A binder for the LysM domain-containing protein of Roseisolibacter faces a chemically mixed surface, where short helices and loops place charged, polar and nonpolar groups side by side. Any polar group that the binder covers gives up water and needs a partner in return, while the nonpolar groups must be fitted without crowding.

The target has this sequence: MTTQSDIAAALQRQGVNVYGLQVSGSEVRGTVGTEADRDKAQQAIRAVASDAQVSLQVNSGFADQATRSGEATAGRTYTVKAGDTLSKIAKDVYGDASQWKKIHAANRDAIPNPDMIHPGQELQLP

The starting design is a minibinder of 94 residues: SEELLREELEAFADEIFNEAVDELEGLDDPEDWKEALIKILKNYAEETKNPLFKYVAERALERVEKMDMKGMTKESAHIRFDEILDEAIEEVLN

The predicted pose of the binder on its target:
Amino acid sequence: MTTQSDIAAALQRQGVNVYGLQVSGSEVRGTVGTEADRDKAQQAIRAVASDAQVSLQVNSGFADQATRSGEATAGRTYTVKAGDTLSKIAKDVYGDASQWKKIHAANRDAIPNPDMIHPGQELQLP
Amino acid sequence: SEELLREELEAFADEIFNEAVDELEGLDDPEDWKEALIKILKNYAEETKNPLFKYVAERALERVEKMDMKGMTKESAHIRFDEILDEAIEEVLN
Repeated sequence: MTTQSDIAAALQRQGVNVYGLQVSGSEVRGTVGTEADRDKAQQAIRAVASDAQVSLQVNSGFADQATRSGEATAGRTYTVKAGDTLSKIAKDVYGDASQWKKIHAANRDAIPNPDMIHPGQELQLP
Repeated sequence: SEELLREELEAFADEIFNEAVDELEGLDDPEDWKEALIKILKNYAEETKNPLFKYVAERALERVEKMDMKGMTKESAHIRFDEILDEAIEEVLN
């Protein structure tokens, strides 16, 4: 039986970030930042779970921003898109919209009021 | 214990909130948001067998029915709905 930790390890070995990874039976869900990452993730998942029903959404807010080569401690970031809410972002990041307060707290200096997010804004993802 | 009960009520509320975020995603009219929230809460209140969970859904429903949608963004609607669910839990625990 292929577990979520087996799939996460396979994704890590391929260097692809899958946000909000959820495994339920044969179904594997999550969000990636690019279509290339979706293809990579599907390959990695099917290599360890050939019968997996993979359902990955693409959200360009997660597209990588390389700022420094070799930085091991850089946190994850998200670029706000039109129509986003913190709850929707939290659902994409954590699989759980109710965790939106975590994102708000991590970005309190930039968004003192959660209504103040806007397209193009970069958020730290704790 | 009361701590375990609170955790169960919060998990119930989180399930409702996650469904609400999904259902509101494709809706652009604030009155449609309100209608969707009402429908969600009515379904949970009708289908839930646990009387405390049912009471939480019913207290939340009463509060949503009184929401003023004027000037709301989807973000403020999400925030207000999360607050309403928390308020309903506190009614049960007090």

All structures and effects on binding described here come from calculation rather than experiment. In the starting model, the binder's first helix lies against target residues Ser87, Lys88, Lys91, Asp96, Ala97, Ser98 and Trp100. Its fourth helix shares Ser87 and Trp100 and also meets the target's Thr85, Leu86, Pro114 and Asp115.

Trial 1, D14S+E75N, outperforms the starting design in silico by a wide margin. On the first helix, binder Asp14 sits near the like charge of target Asp96, whereas serine hydrogen bonds to both Asp96 and Ser98. On the fourth helix, binder Glu75 lies against another target acid, Asp115, and bonds to the backbone of Leu86. Asparagine keeps that bond, adds bonds to the backbone of Pro114 and Asp115, and rests against Thr85 and Ile117. Less repulsion and better backbone pairing are both plausible reasons, though the edits cannot be credited separately. Both are carried forward.

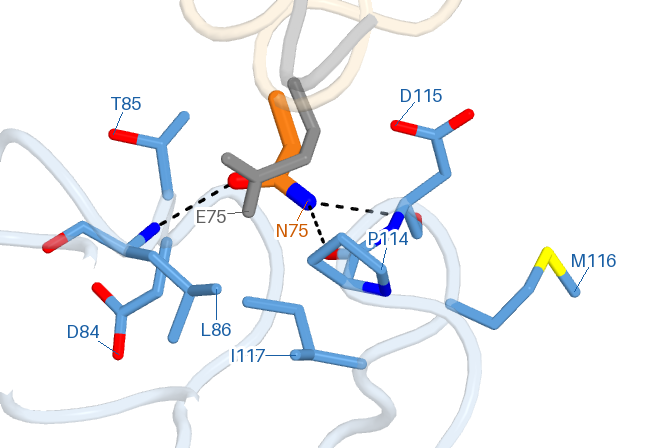
E75N is shown among target residues including Thr85, Leu86, Pro114 and Asp115, with the old side chain gray, the new one orange and the target's residues blue. Dashes in these pictures mark polar contacts in a single prediction; the text counts only contacts that most of the models share.

In trial 2, S14N+E47K+E83D performs about the same as the best design so far and is not kept. Binder Asn14 retains the hydrogen bond to target Ser98 but not the one to Asp96. Binder positions 47, on the second helix, and 83, on the fourth, make no lasting contact with the target before or after, which may be why so little changes.

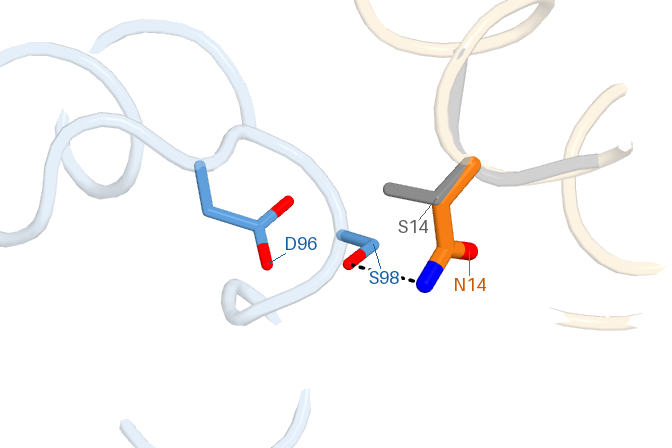
S14N is shown beside target Asp96 and Ser98.

Trial 3 makes F17S+V21Y+I79R, which is expected to hurt greatly. Before the edits, binder Phe17 covers target Ser87, Ala97, Ser98 and Trp100, Val21 touches Ala97, and Ile79 lies against Trp100, Pro114 and Asp115. The variant cannot be placed reliably on the target, so its contacts are unknown. Shrinking one nonpolar side chain, enlarging another and charging a third probably disrupts the packing between the proteins.

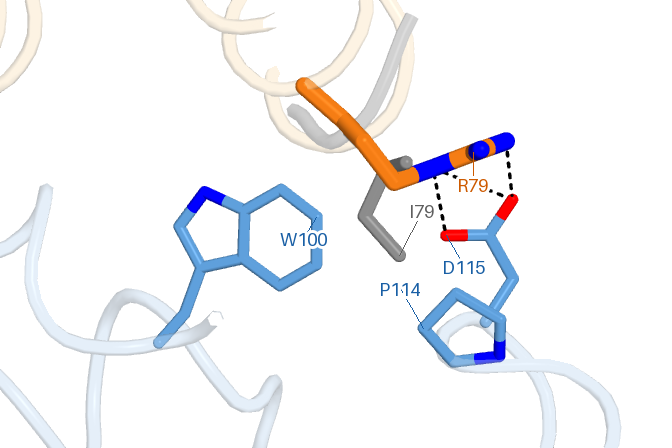
I79R is shown with target Trp100, Pro114 and Asp115.

With N18I+I79L+D86F, trial 4 underperforms in silico. On the binder's first helix, Asn18 hydrogen bonds with target Lys91, Asp96 and Ala97, while isoleucine only grazes the surface, and binder Ser14 loses its hydrogen bonds as well. On the fourth helix, Phe86 gives up the salt bridge that Asp86 makes with target Lys101. Binder Leu79 keeps the partners of Ile79, so the lost polar contacts seem the likelier cause.

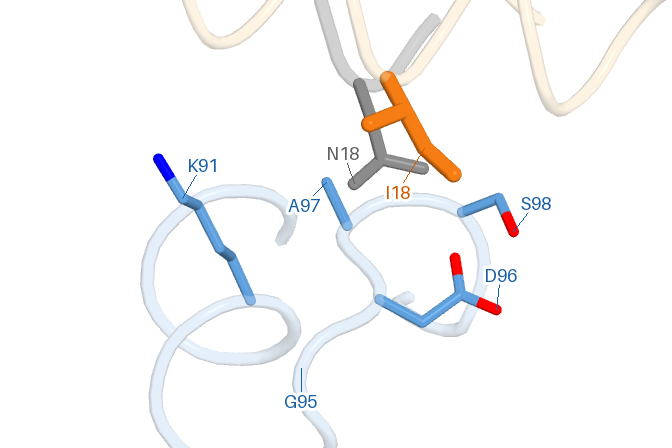
N18I appears with target Lys91, Gly95, Asp96, Ala97 and Ser98.

Trial 5, F17L+S76A+E83R, is expected to help and becomes the best design so far. Binder Leu17 stays against target Ala97 and Ser98 but no longer reaches Ser87 or Trp100. Binder Ala76 touches target Asp115 as serine does, and Arg83 brushes Pro114, where Glu83 has no stable contact. Meanwhile binder Asn18 trades its hydrogen bonds with target Lys91 and Asp96 for one to the Gly95 backbone, and Val21 gains contact with Ser87. The smaller leucine may let the first helix settle differently, but these mixed gains and losses offer no clear explanation.

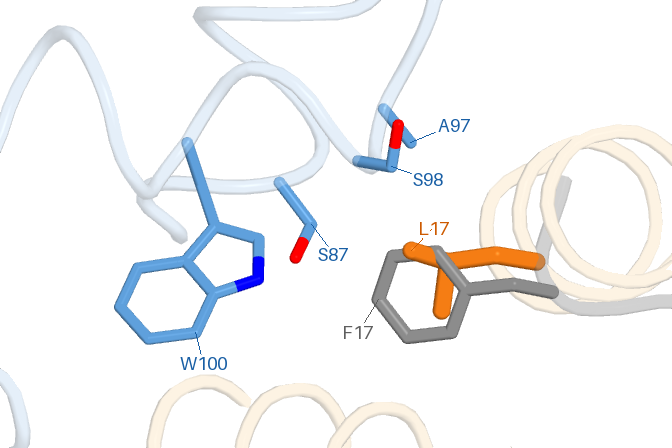
F17L is shown with target Ser87, Ala97, Ser98 and Trp100.

N75W+H78L, in trial 6, underperforms severely in silico, and no dependable model of the complex emerges. The small amide of binder Asn75 pairs with the target backbone at Leu86, Pro114 and Asp115, an arrangement that a bulky indole is unlikely to reproduce. Leucine also replaces the polar ring of binder His78, which lies against the hydroxyl-bearing target residues Thr85 and Ser87. Either edit could be responsible.

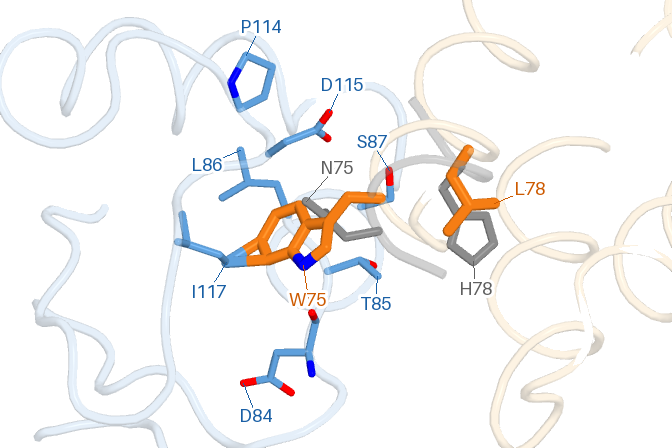
N75W+H78L is drawn among target residues including Thr85, Leu86, Ser87, Pro114 and Asp115.

Trial 7 introduces K74G+I79D+D86W, and this is expected to hurt badly. In the best design so far, binder Lys74 touches target Thr85, Ile79 rests on Trp100 and Pro114, and Asp86 pairs with Lys101. Where the variant would sit is uncertain. On general grounds, glycine may weaken the helix, aspartate would put a charge against nonpolar rings, and tryptophan cannot keep the salt bridge.

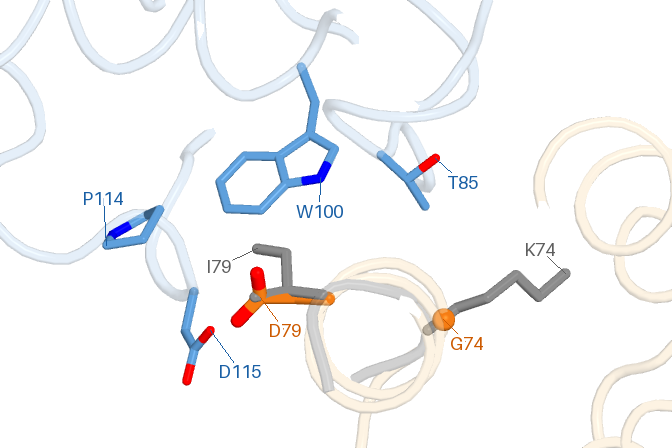
K74G+I79D is shown near target Thr85, Trp100, Pro114 and Asp115, with the variant superimposed on the earlier design's position.

In trial 8, V21A+N75I+A76F underperforms by a wide margin in silico and yields no trustworthy bound arrangement. Isoleucine has no side-chain group that could replace the bonds from binder Asn75 to the target backbone. In addition, alanine probably covers less of target Ser87, Lys88 and Lys91 than binder Val21 does, and a phenyl ring at position 76 may crowd target Asp115.

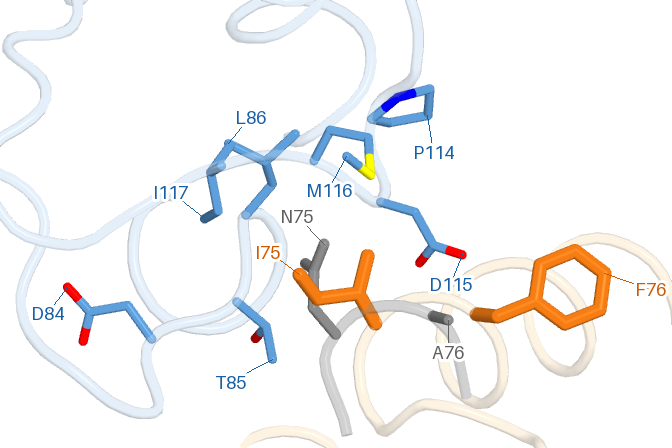
N75I+A76F appears with target Asp84 to Leu86 and Pro114 to Ile117.

The edits of trial 9, E25K+N75P+I79A, are expected to hurt greatly, and they leave the binder's placement unresolved. Proline removes the amide of binder Asn75 and may distort the fourth helix, while alanine shortens the side chain that reaches target Trp100 and Pro114. Glu25, in a binder loop, only skims target Lys88, but a lysine there would bring like charges near each other.

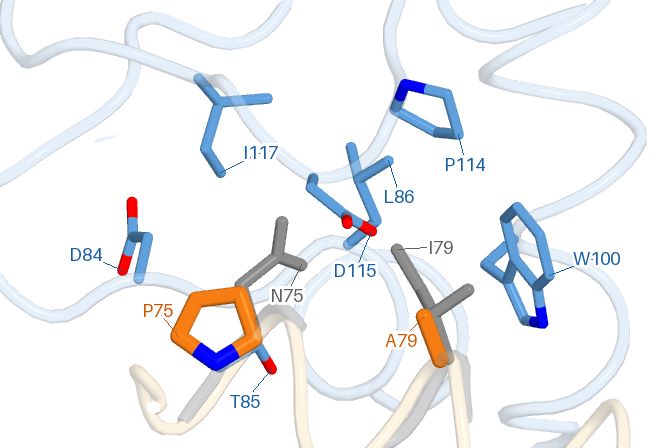
N75P+I79A is overlaid on the earlier design's position, among target residues including Leu86, Trp100, Pro114 and Asp115.

Trial 10, S14T+N75Y+A76H, underperforms heavily in silico. Threonine keeps a hydroxyl and could in principle bond to target Asp96 as binder Ser14 does. The other edits put rings in place of binder Asn75 and Ala76, small residues that sit against the target loop around Asp115. Crowding and lost backbone bonds are reasonable inferences, although there is no reliable complex to confirm them.

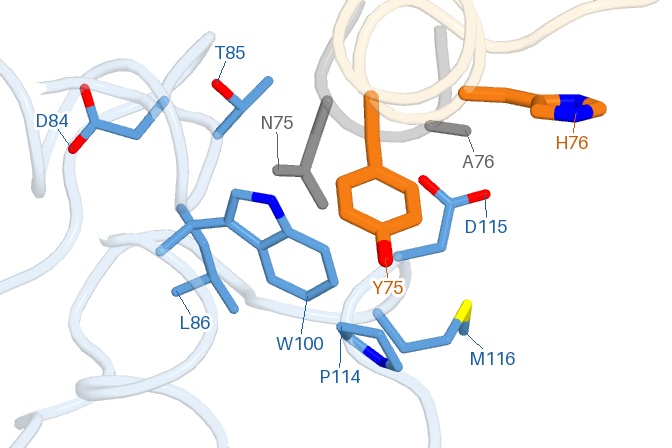
N75Y+A76H is shown with target residues including Thr85, Leu86, Pro114 and Asp115.

S14K+N18Y+K74H, in trial 11, is expected to hurt severely. Binder Ser14 bonds to target Asp96, Asn18 to the backbone of Gly95 and Ala97, and Lys74 leans on Thr85. The variant's own contacts cannot be established. Although a lysine near target Asp96 looks attractive by charge, the larger residues at positions 14 and 18 may not fit where short polar ones do. Binder Asn75 is still present, so it does not secure the modelled interface alone.

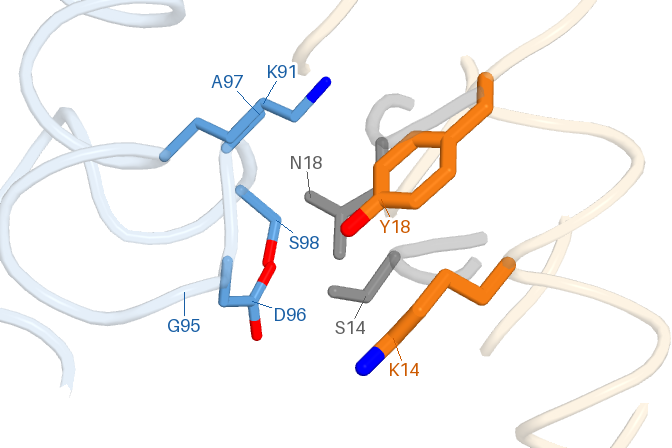
S14K+N18Y is drawn with target Lys91 and Gly95 to Ser98.

Trial 12 combines E25K+N75H and strongly underperforms in silico, with no well-defined position on the target. Histidine can donate and accept hydrogen bonds, but its ring presumably cannot meet the target backbone as binder Asn75 does. The charge reversal near target Lys88 may also contribute, though the original contact there is faint.

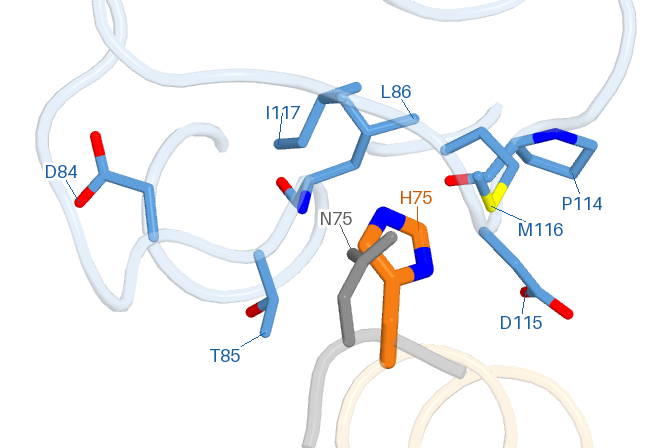
N75H is shown among target residues including Leu86, Pro114, Asp115 and Ile117.

In trial 13, N75Q+D82E+D86E is expected to hurt. Each edit lengthens a side chain by one methylene while keeping its functional group. Binder Gln75 still bonds to the backbone of target Leu86, but bonds to Ser87 instead of Pro114 and Asp115. Binder Glu82 keeps the hydrogen bond to target Trp100, yet the salt bridges from positions 82 and 86 to Lys101 disappear, and binder Leu17 leaves target Ala97 and Ser98. A new salt bridge from binder Glu25 to target Lys88 does not compensate. Reach appears to matter alongside chemistry.

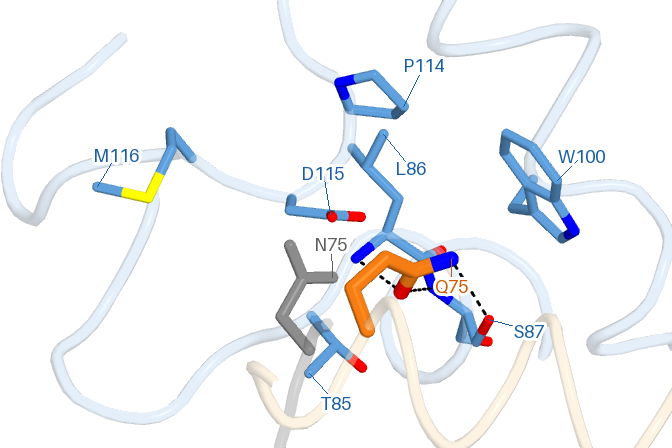
N75Q appears with target residues including Thr85, Leu86, Ser87, Pro114 and Asp115.

Trial 14, L17F+R80L+D82Y, underperforms the best design so far in silico. Binder Phe17 regains contact with target Ser87 and Trp100, and binder Asn18 switches from the Gly95 backbone back to Asp96. Binder Tyr82 lies against target Ser98, Trp100 and Lys101, but lacks aspartate's hydrogen bond to Trp100 and its salt bridge. Position 80 has no persistent contact in either form. The added aromatic contact apparently does not repay the altered polar pairing.

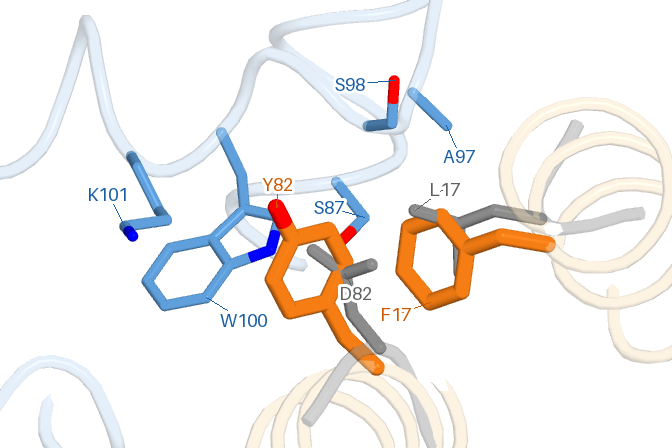
L17F+D82Y is shown with target Ser87, Ala97, Ser98, Trp100 and Lys101.

With K74A+H78E+D82S, trial 15 outperforms the best design so far in silico, and its edits are carried forward. Binder Glu78 keeps histidine's contacts with target Thr85 and Ser87 and adds a hydrogen bond to Thr85, which the shortened residue 74 now scarcely reaches. Binder Ser82 loses the salt bridge to target Lys101, but keeps the hydrogen bond to Trp100 and also nestles against that residue. The gain may come from these polar fits, although no edit is tested alone.

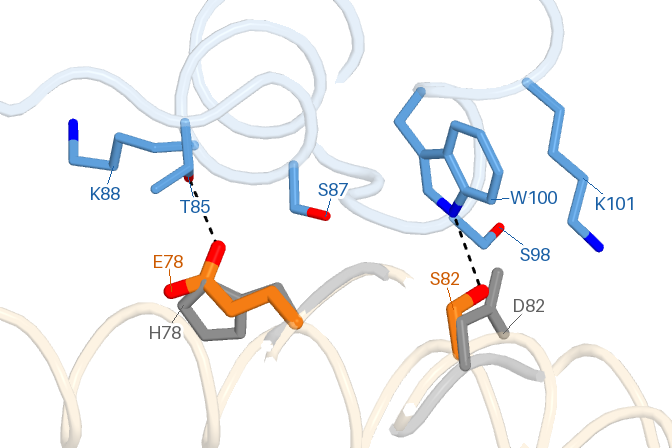
H78E+D82S is drawn among target residues including Thr85, Ser87, Trp100 and Lys101.

Trial 16 makes N75Y+E78T+I79M, which is expected to hurt greatly and gives no credible bound structure. Tyrosine removes the amide that pairs with the target backbone, threonine may be too short to bond to target Thr85 as binder Glu78 does, and methionine changes the shape presented to target Trp100 and Pro114. The result agrees with the other replacements of binder Asn75, all of which also come with additional edits.

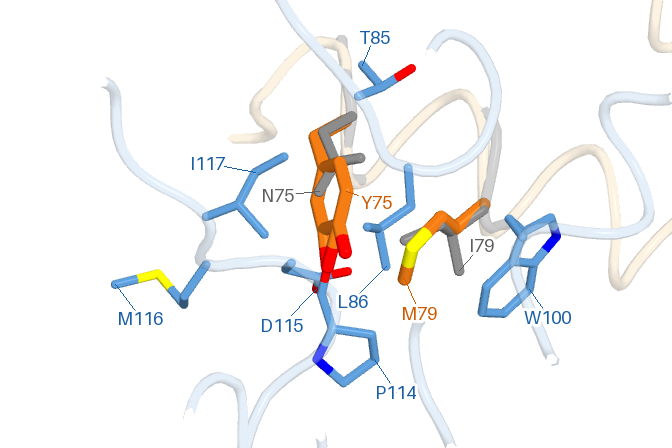
N75Y+I79M is shown with target residues including Leu86, Trp100, Pro114 and Asp115.

The best design overall is that of trial 15, which carries D14S+F17L+K74A+E75N+S76A+H78E+D82S+E83R. It far outperforms the starting design in silico, and its interface is predicted with confidence.

Its sequence is: SEELLREELEAFASEILNEAVDELEGLDDPEDWKEALIKILKNYAEETKNPLFKYVAERALERVEKMDMKGMTANAAEIRFSRILDEAIEEVLN

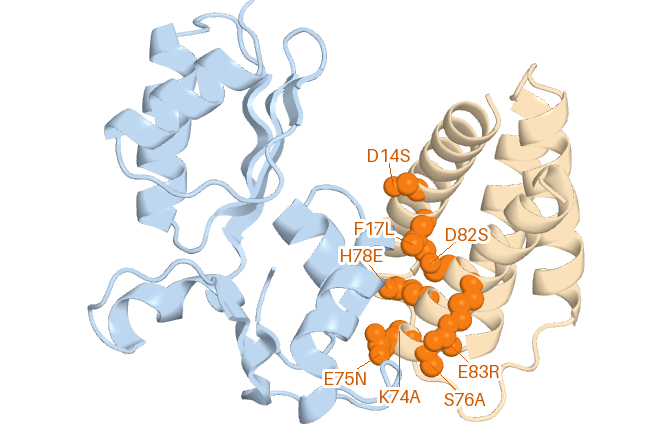
The whole final complex is shown with the target pale blue, the binder pale orange and the side chains that differ from the start as orange spheres.

Against this target, the predictions favor compact polar side chains that meet exposed backbone, supported by aliphatic packing. The clearest pattern is asparagine at binder position 75, bonded to the backbone of target Leu86, Pro114 and Asp115. Every variant that replaces it fares worse, even with glutamine. The rest of the favored fourth helix has a small residue at 76, glutamate at 78 for target Thr85, a branched nonpolar residue at 79 for Trp100 and Pro114, a short hydrogen-bonding residue at 82 for Trp100, and aspartate at 86 for Lys101.

On the binder's first helix, the predictions favor serine or asparagine at 14 near target Asp96 and Ser98, and asparagine at 18 for the backbone of Gly95 and Ala97. Binder Leu17 and Val21 supply nonpolar contact, and Asp22, which is never varied, pairs with target Lys91. Because the edits come in groups, these preferences remain inferences. The computed results argue against bulky rings at 18, 75, 76 and 82, a charge at 79, acids at 14 and 75 facing the target's aspartates, and lengthening polar side chains that already reach their partners.